The target was a response regulator receiver domain-containing protein from Pseudomonadota.

Target sequence: MIHPVYLVDDDEAVCKALALLLSTVGITATGFGDPQAFLAEVPKLSPGCLILDIRMPAISGLKLQERLTAQGIDWPTIVISGHGDIEACRRAFRNGAVDFLSKPVDEQDLIDAIQRGQEVLARTLDRRPNRRKRWRCSPR

Starting nanobody, numbered sequentially rather than by an antibody scheme: EVQLVESGGGLVQAGGSLGLSCSASGLIFSKYSMGWYRQAPGKQREFVARIFSLGVINYADTVKGRFTISRDNAKNTVYLQMNSLKPEDTAVYYCSSRRLFSDPYWGQGTLVTVSS

Backbone model:
Amino acid sequence: MIHPVYLVDDDEAVCKALALLLSTVGITATGFGDPQAFLAEVPKLSPGCLILDIRMPAISGLKLQERLTAQGIDWPTIVISGHGDIEACRRAFRNGAVDFLSKPVDEQDLIDAIQRGQEVLARTLDRRPNRRKRWRCSPR
Amino acid sequence: EVQLVESGGGLVQAGGSLGLSCSASGLIFSKYSMGWYRQAPGKQREFVARIFSLGVINYADTVKGRFTISRDNAKNTVYLQMNSLKPEDTAVYYCSSRRLFSDPYWGQGTLVTVSS
Repeated sequence: MIHPVYLVDDDEAVCKALALLLSTVGITATGFGDPQAFLAEVPKLSPGCLILDIRMPAISGLKLQERLTAQGIDWPTIVISGHGDIEACRRAFRNGAVDFLSKPVDEQDLIDAIQRGQEVLARTLDRRPNRRKRWRCSPR
Repeated sequence: EVQLVESGGGLVQAGGSLGLSCSASGLIFSKYSMGWYRQAPGKQREFVARIFSLGVINYADTVKGRFTISRDNAKNTVYLQMNSLKPEDTAVYYCSSRRLFSDPYWGQGTLVTVSS
């Protein structure tokens, strides 16, 4: 089963481009330009893969990740950074991210990260015991 | 410095064809999504066609079936073949390039005029 993707990025053009790209591989992506609006909608959304840009005007993607965790949301999360910062990478993975990608982002790398997130989500929904893995930073 | 240079614009009769090209420099072309946008006088710039670095292609509904975008990574060039041209296709055509989550680069444009 292919689960939805939710993108939180204040740039509408980025959200549209990603949705178009992902639709060609059968992935439905919904963009949210306002992190607070996304937080309000999360209780109504089906579990999916999150893509969070670290640098957003109102709230950082790392802070948004923390807010989601506080609400009990453990959806697979891919964090996008404007610069390969090892400390940001470590924080993202400590907060439960399944991948961390530095801008400029290769299209195949993003698709691969989303597919890995789909696999993680499927296992979480399958509720297999003791299937926890530690993710490692890969600053590229 | 990234530069995008469009060429191939001109005057063409309705029903005719015209080929545009855009040469890119200062970037690793194969990693970029390339696109065409157009702007008629007094109107907002509108999307025409895009070809992703992975080769995926999207068209605006208004040009689908008439326009073909393609790219040649060896020549750092993106093309727009425009067939069955209509007067409403008259616009300045702009080449664009971008990476995911990054701002686009723009060319200076090439004028296409379609006479009835």

All structures and changes in binding described here were computed, and none was checked by measurement.

The first step was S53N+F101M. In the nanobody's CDR2, Ser53 made hydrogen bonds to the target's Glu107, one through backbone. Phe101, in CDR3, nestled among the target's Leu7, Val14, Ile51, Ile80, Lys103, Val105 and Leu110. The pair sharply weakened predicted affinity, leaving no reliable binding pose. Flexible methionine may have filled that greasy pocket less well than a ring, or asparagine may have crowded Glu107.

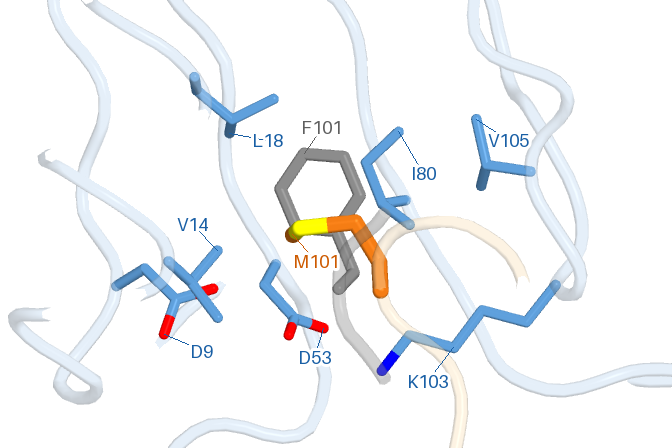
F101M near the target's Val14, Ile80 and Val105, with the old side chain gray, the new one orange and target residues blue. These views use one predicted model apiece and draw its polar contacts as dashes; the text goes by what most predictions agree on, which may be fewer bonds.

Next came S33L+L100R. Ser33 in CDR1 only grazed the target's Glu107, while Leu100 in CDR3 lay against its Leu21, Val105, Glu107 and Leu110. Following these substitutions, the modelled complex was far less stable than the starting baseline, and its geometry was uncertain. Burying a charge in a mostly nonpolar patch was a plausible cost, as was the added bulk at position 33.

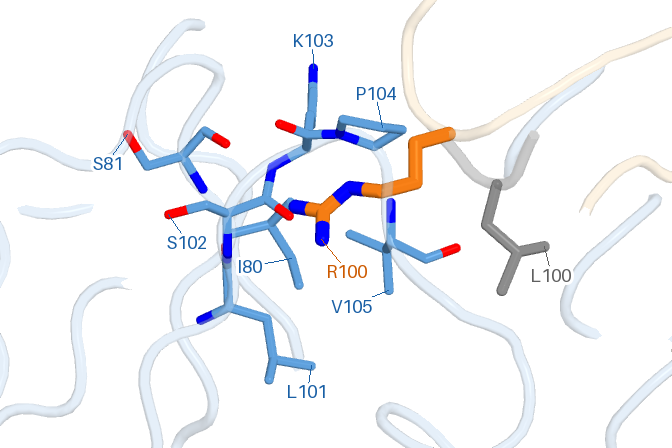
L100R laid onto the earlier pose, near the target's Lys103, Pro104 and Val105.

S53A+F101Y revisited the serine bonded to the target's Glu107 and the phenylalanine in its pocket. The predicted grip tightened, and this variant became the baseline. Ala53 kept the backbone hydrogen bond, so the serine hydroxyl appeared dispensable. Tyr101 touched the target's Val14, Leu18, Ile80, Lys103 and Val105, and neighboring Leu100 gained a backbone-to-backbone hydrogen bond with target Val105. Keeping a ring while slightly reseating the loop may have helped, though neither substitution was tested alone.

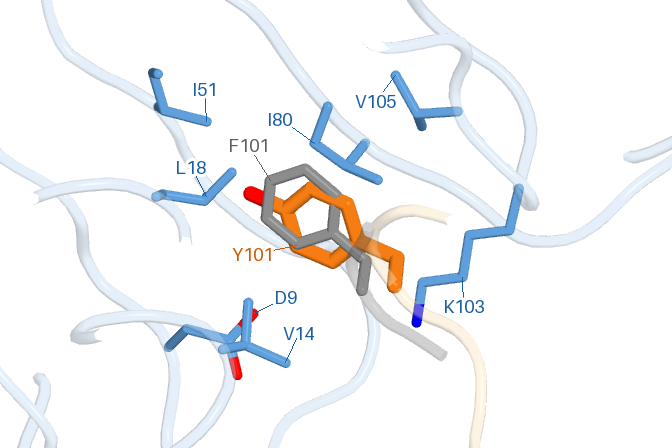
F101Y among the target's Val14, Leu18, Ile80, Lys103 and Val105.

The following step was L54A+R98E. Leu54 in CDR2 rested on the target's Glu107 and Gln108 and made a backbone hydrogen bond to the former, whereas Arg98 in CDR3 had no lasting contact. Predicted affinity fell steeply, and no convincing complex emerged. Alanine would have given up most of leucine's packing, and the charge reversal might have been unwelcome near an acidic stretch of the target.

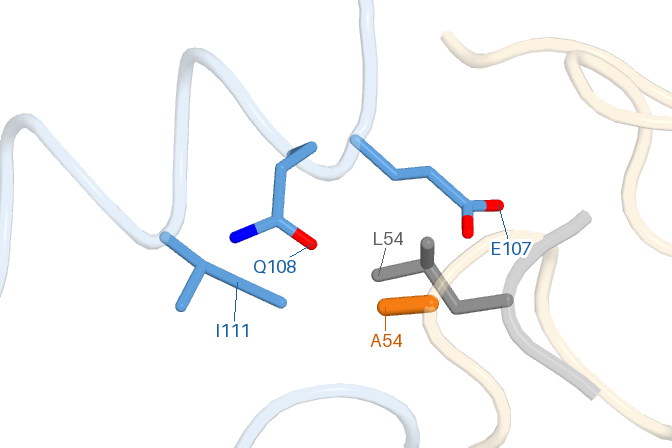
L54A beside the target's Glu107, Gln108 and Ile111.

R99Y+L100K changed adjacent CDR3 residues. Arg99 leaned on the target's Pro104 and formed a salt bridge with Asp106, while Leu100 now touched the target's Leu18 as well as its earlier partners. The computed complex was much less stable, with no dependable pose. Tyrosine could not have kept the salt bridge, and lysine would have brought a charge into the leucine's oily surroundings.

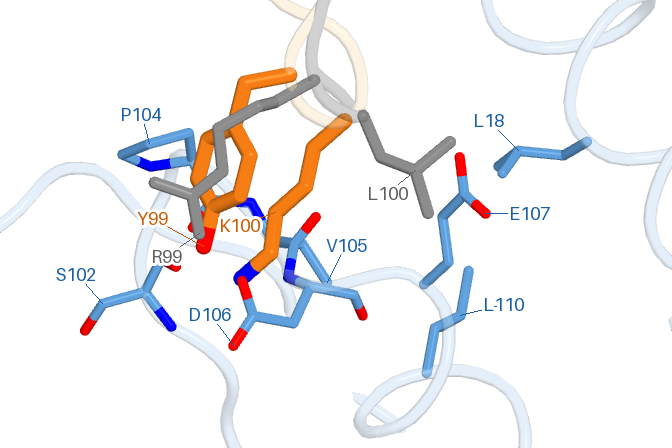
R99Y+L100K laid onto the earlier pose, near the target's Pro104, Val105, Asp106 and Leu110.

R98Y+L100R paired the arginine that lacked steady contacts with the leucine seated on the target's Leu21 and Val105. The modelled grip loosened greatly, and the nanobody could not be placed with confidence. Arginine at position 100 had now fared badly with different partners, which cast suspicion on it without clearing Tyr98.

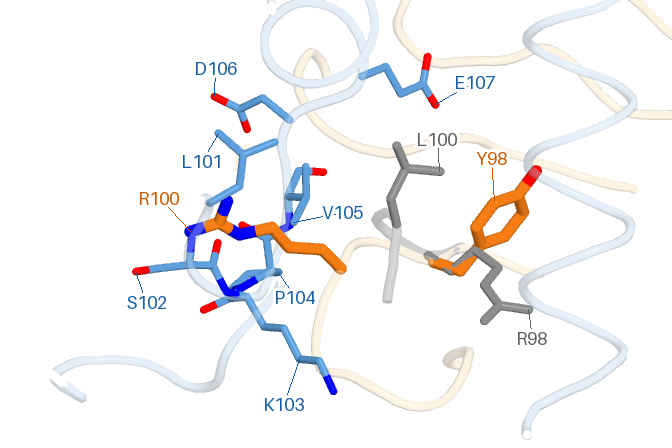
R98Y+L100R laid onto the earlier pose, near the target's Pro104, Val105, Asp106 and Glu107.

With R99Y+L100F, aromatic rings replaced both the arginine bridging to the target's Asp106 and the leucine against its Val105. Predicted affinity dropped heavily, and the binding mode was unresolved. Phenylalanine preserved the nonpolar character but may have been too large, or losing Arg99 may have been enough.

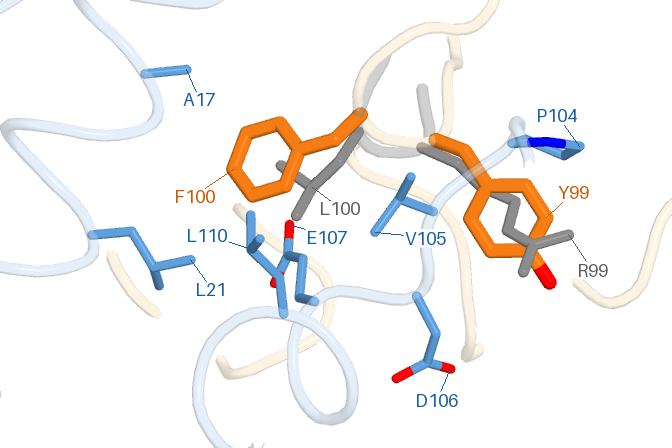
R99Y+L100F near the target's Leu21, Pro104, Asp106 and Leu110.

R99E+L100V altered the same pair, which straddled the target's loop from Pro104 to Asp106. The complex was predicted to be far less stable and had no trustworthy arrangement. Glutamate would have faced the like charge of Asp106, and the shorter valine might not have reached the target's leucines. Taken together, the variants suggested that position 100 needed leucine's shape as well as its greasiness, although it never changed alone.

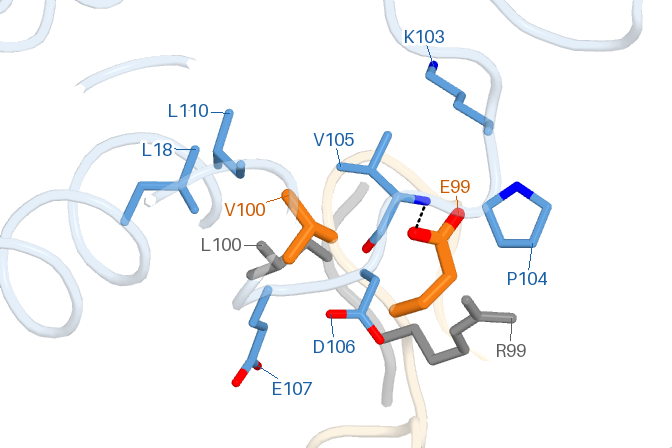
R99E+L100V near the target's Leu18, Val105, Asp106 and Leu110.

S33A+N58D came next. Ser33 still just brushed the target's Glu107, and Asn58 in CDR2 lay against its Leu20. The predicted grip tightened, and both substitutions joined the baseline. Ala33 and Asp58 made essentially the same contacts as their predecessors, so contacts did not explain the gain. Attraction between the new negative charge and the target's nearby Lys16 was one possibility.

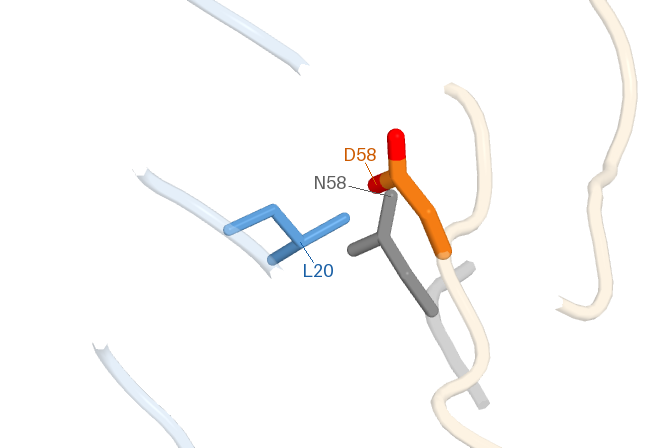
N58D beside the target's Leu20.

The next step, A53L+R99I, replaced the alanine tucked against the target's Glu107 and the arginine that met its Pro104 and Asp106. It greatly weakened predicted affinity and yielded no credible pose. Leucine, like asparagine earlier, may have been too big for position 53, while isoleucine lacked arginine's reach and charge.

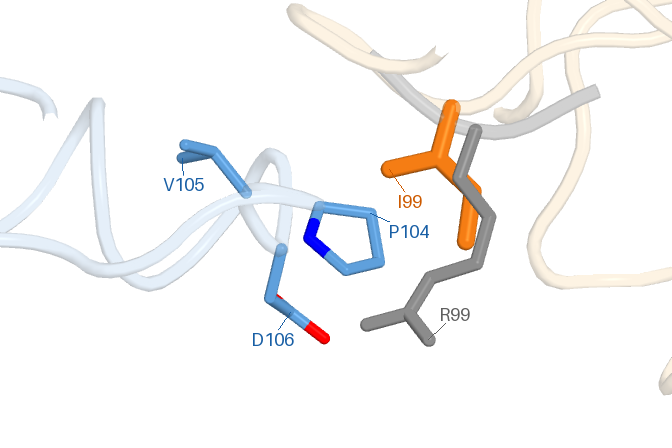
R99I near the target's Pro104, Val105 and Asp106.

In R99N+S102Y, that same arginine changed along with Ser102, a CDR3 residue that only skimmed the target's Pro104. The modelled complex was much less stable, and its orientation was unclear. A bulky tyrosine could have disturbed the loop. Still, every replacement of Arg99 had accompanied a large predicted loss, whether aromatic, acidic, aliphatic or polar, so arginine itself probably mattered.

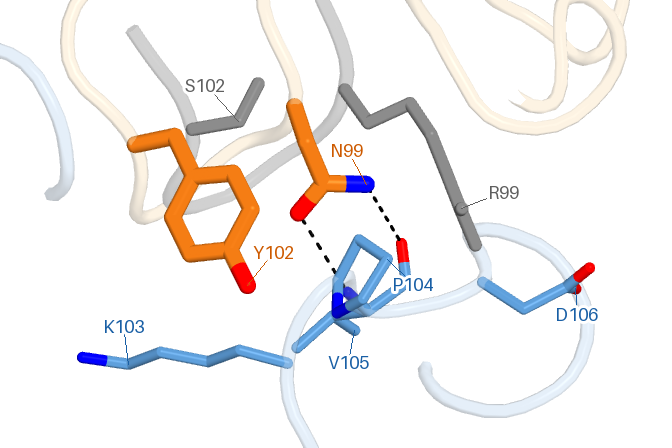
R99N+S102Y near the target's Lys103, Pro104 and Asp106.

I57L+R98S involved Ile57 in CDR2 and Arg98 in CDR3, neither of which consistently touched the target. The predicted grip tightened, making this the new baseline. The new residues also stayed clear of the target, but the nanobody's Val56 gained contact with target Leu20, and Tyr101 with target Asp9. The effect was probably indirect, through the way the loops settled. Arg99 lost its salt bridge to Asp106, suggesting that its value went beyond that one bond.

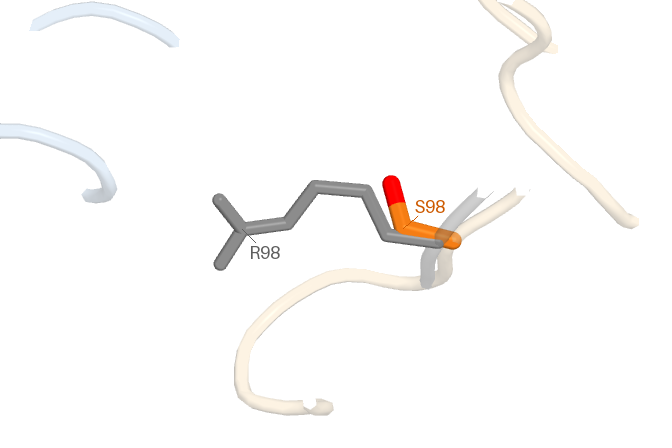
R98S, with no target residue close enough to be drawn.

L54R+V56A then changed CDR2, where Leu54 lay on the target's Glu107 and Gln108, and Val56 covered its Leu20, Leu21 and Thr24. Predicted affinity was much weaker. Arg54 kept the backbone bond to Glu107, added a hydrogen bond to Gln108 and reached target Ile111, but Ala56 touched only Thr24. In CDR3, Leu100 and Tyr101 picked up target Leu18, while Tyr101 lost its packing against Asp9. The new contacts apparently did not repay the lost hydrophobic cover, though arginine may have carried its own cost.

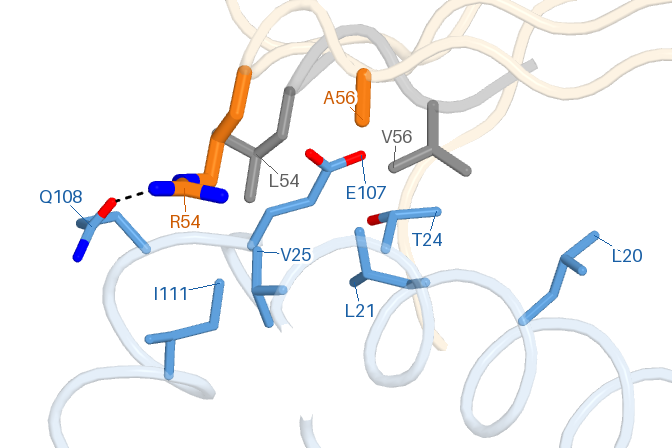
L54R+V56A near the target's Leu20, Leu21, Thr24, Glu107, Gln108 and Ile111.

D58G+Y101Q followed. By now Asp58 formed a salt bridge with the target's Lys16 besides touching Leu20, and Tyr101 hydrogen-bonded to the target's Asp9 from within the pocket. The computed complex was far less stable, with no well-defined pose. Glycine would have erased the charge pair, and glutamine, like methionine before it, offered no ring for the pocket.

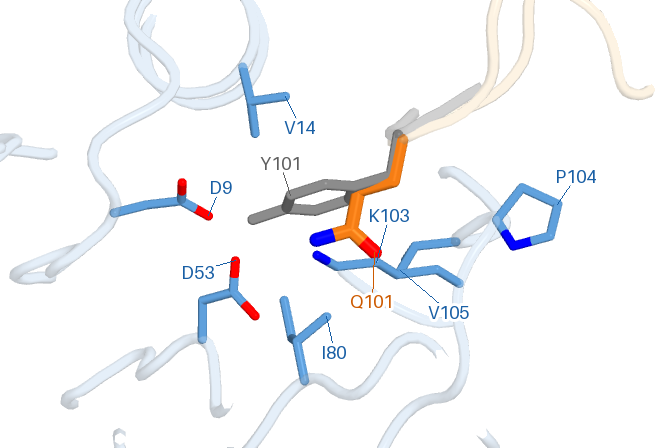
Y101Q laid onto the earlier pose, near the target's Asp9, Val14, Ile80 and Val105.

R50K+D58E changed two CDR2 residues near the target's Lys16: Arg50, which brought a like charge close to it, and Asp58, which paired with it. The predicted grip neither tightened nor loosened appreciably, so the baseline stood. Lys50 had no steady target contact, and Glu58 kept both the salt bridge and the contact with Leu20. Either acid seemed able to serve, and easing the apparent repulsion brought no evident benefit.

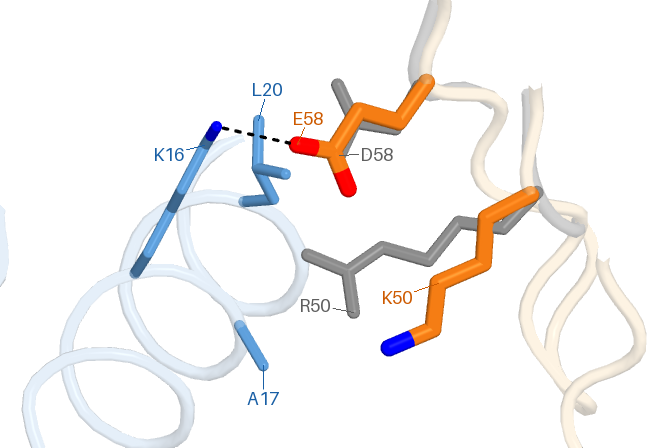
R50K+D58E near the target's Lys16, Ala17 and Leu20.

The best design overall carried S33A+S53A+I57L+N58D+R98S+F101Y. It had a confidently modelled interface and was predicted to bind far better than the starting nanobody.

Final sequence: EVQLVESGGGLVQAGGSLGLSCSASGLIFSKYAMGWYRQAPGKQREFVARIFALGVLDYADTVKGRFTISRDNAKNTVYLQMNSLKPEDTAVYYCSSSRLYSDPYWGQGTLVTVSS

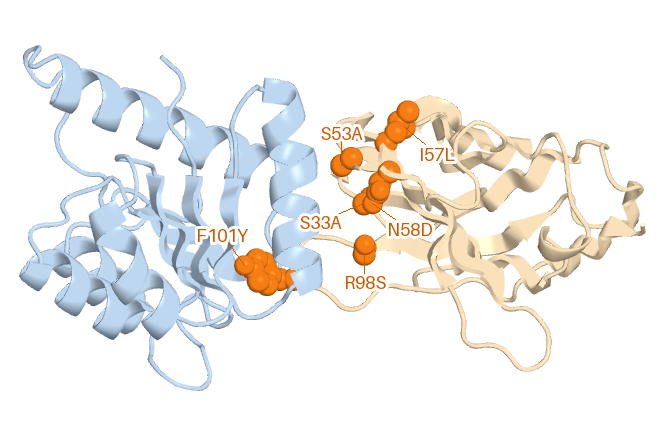
The final complex, with the target pale blue, the nanobody pale orange and side chains that differ from the start as orange spheres.

For this target, the predictions favored an interface carried by CDR3 and CDR2. In CDR3, that meant an aromatic ring at position 101 for the target's Val14, Ile80 and Val105 pocket, with tyrosine also able to bond to Asp9. It also meant leucine at 100 against target Leu21 and Val105, and arginine at 99 over target Pro104. In CDR2, the favored pattern was Phe52 and Val56 covering the target's Leu20 and Leu21, a small residue at 53 and leucine at 54 holding backbone bonds to target Glu107, and an acid at 58 facing target Lys16.

The predictions argued against charging or resizing position 100, removing the ring at 101, replacing Arg99, enlarging 33 or 53, and trimming 54 or 56. Because substitutions always came in pairs, each of these preferences remained an inference.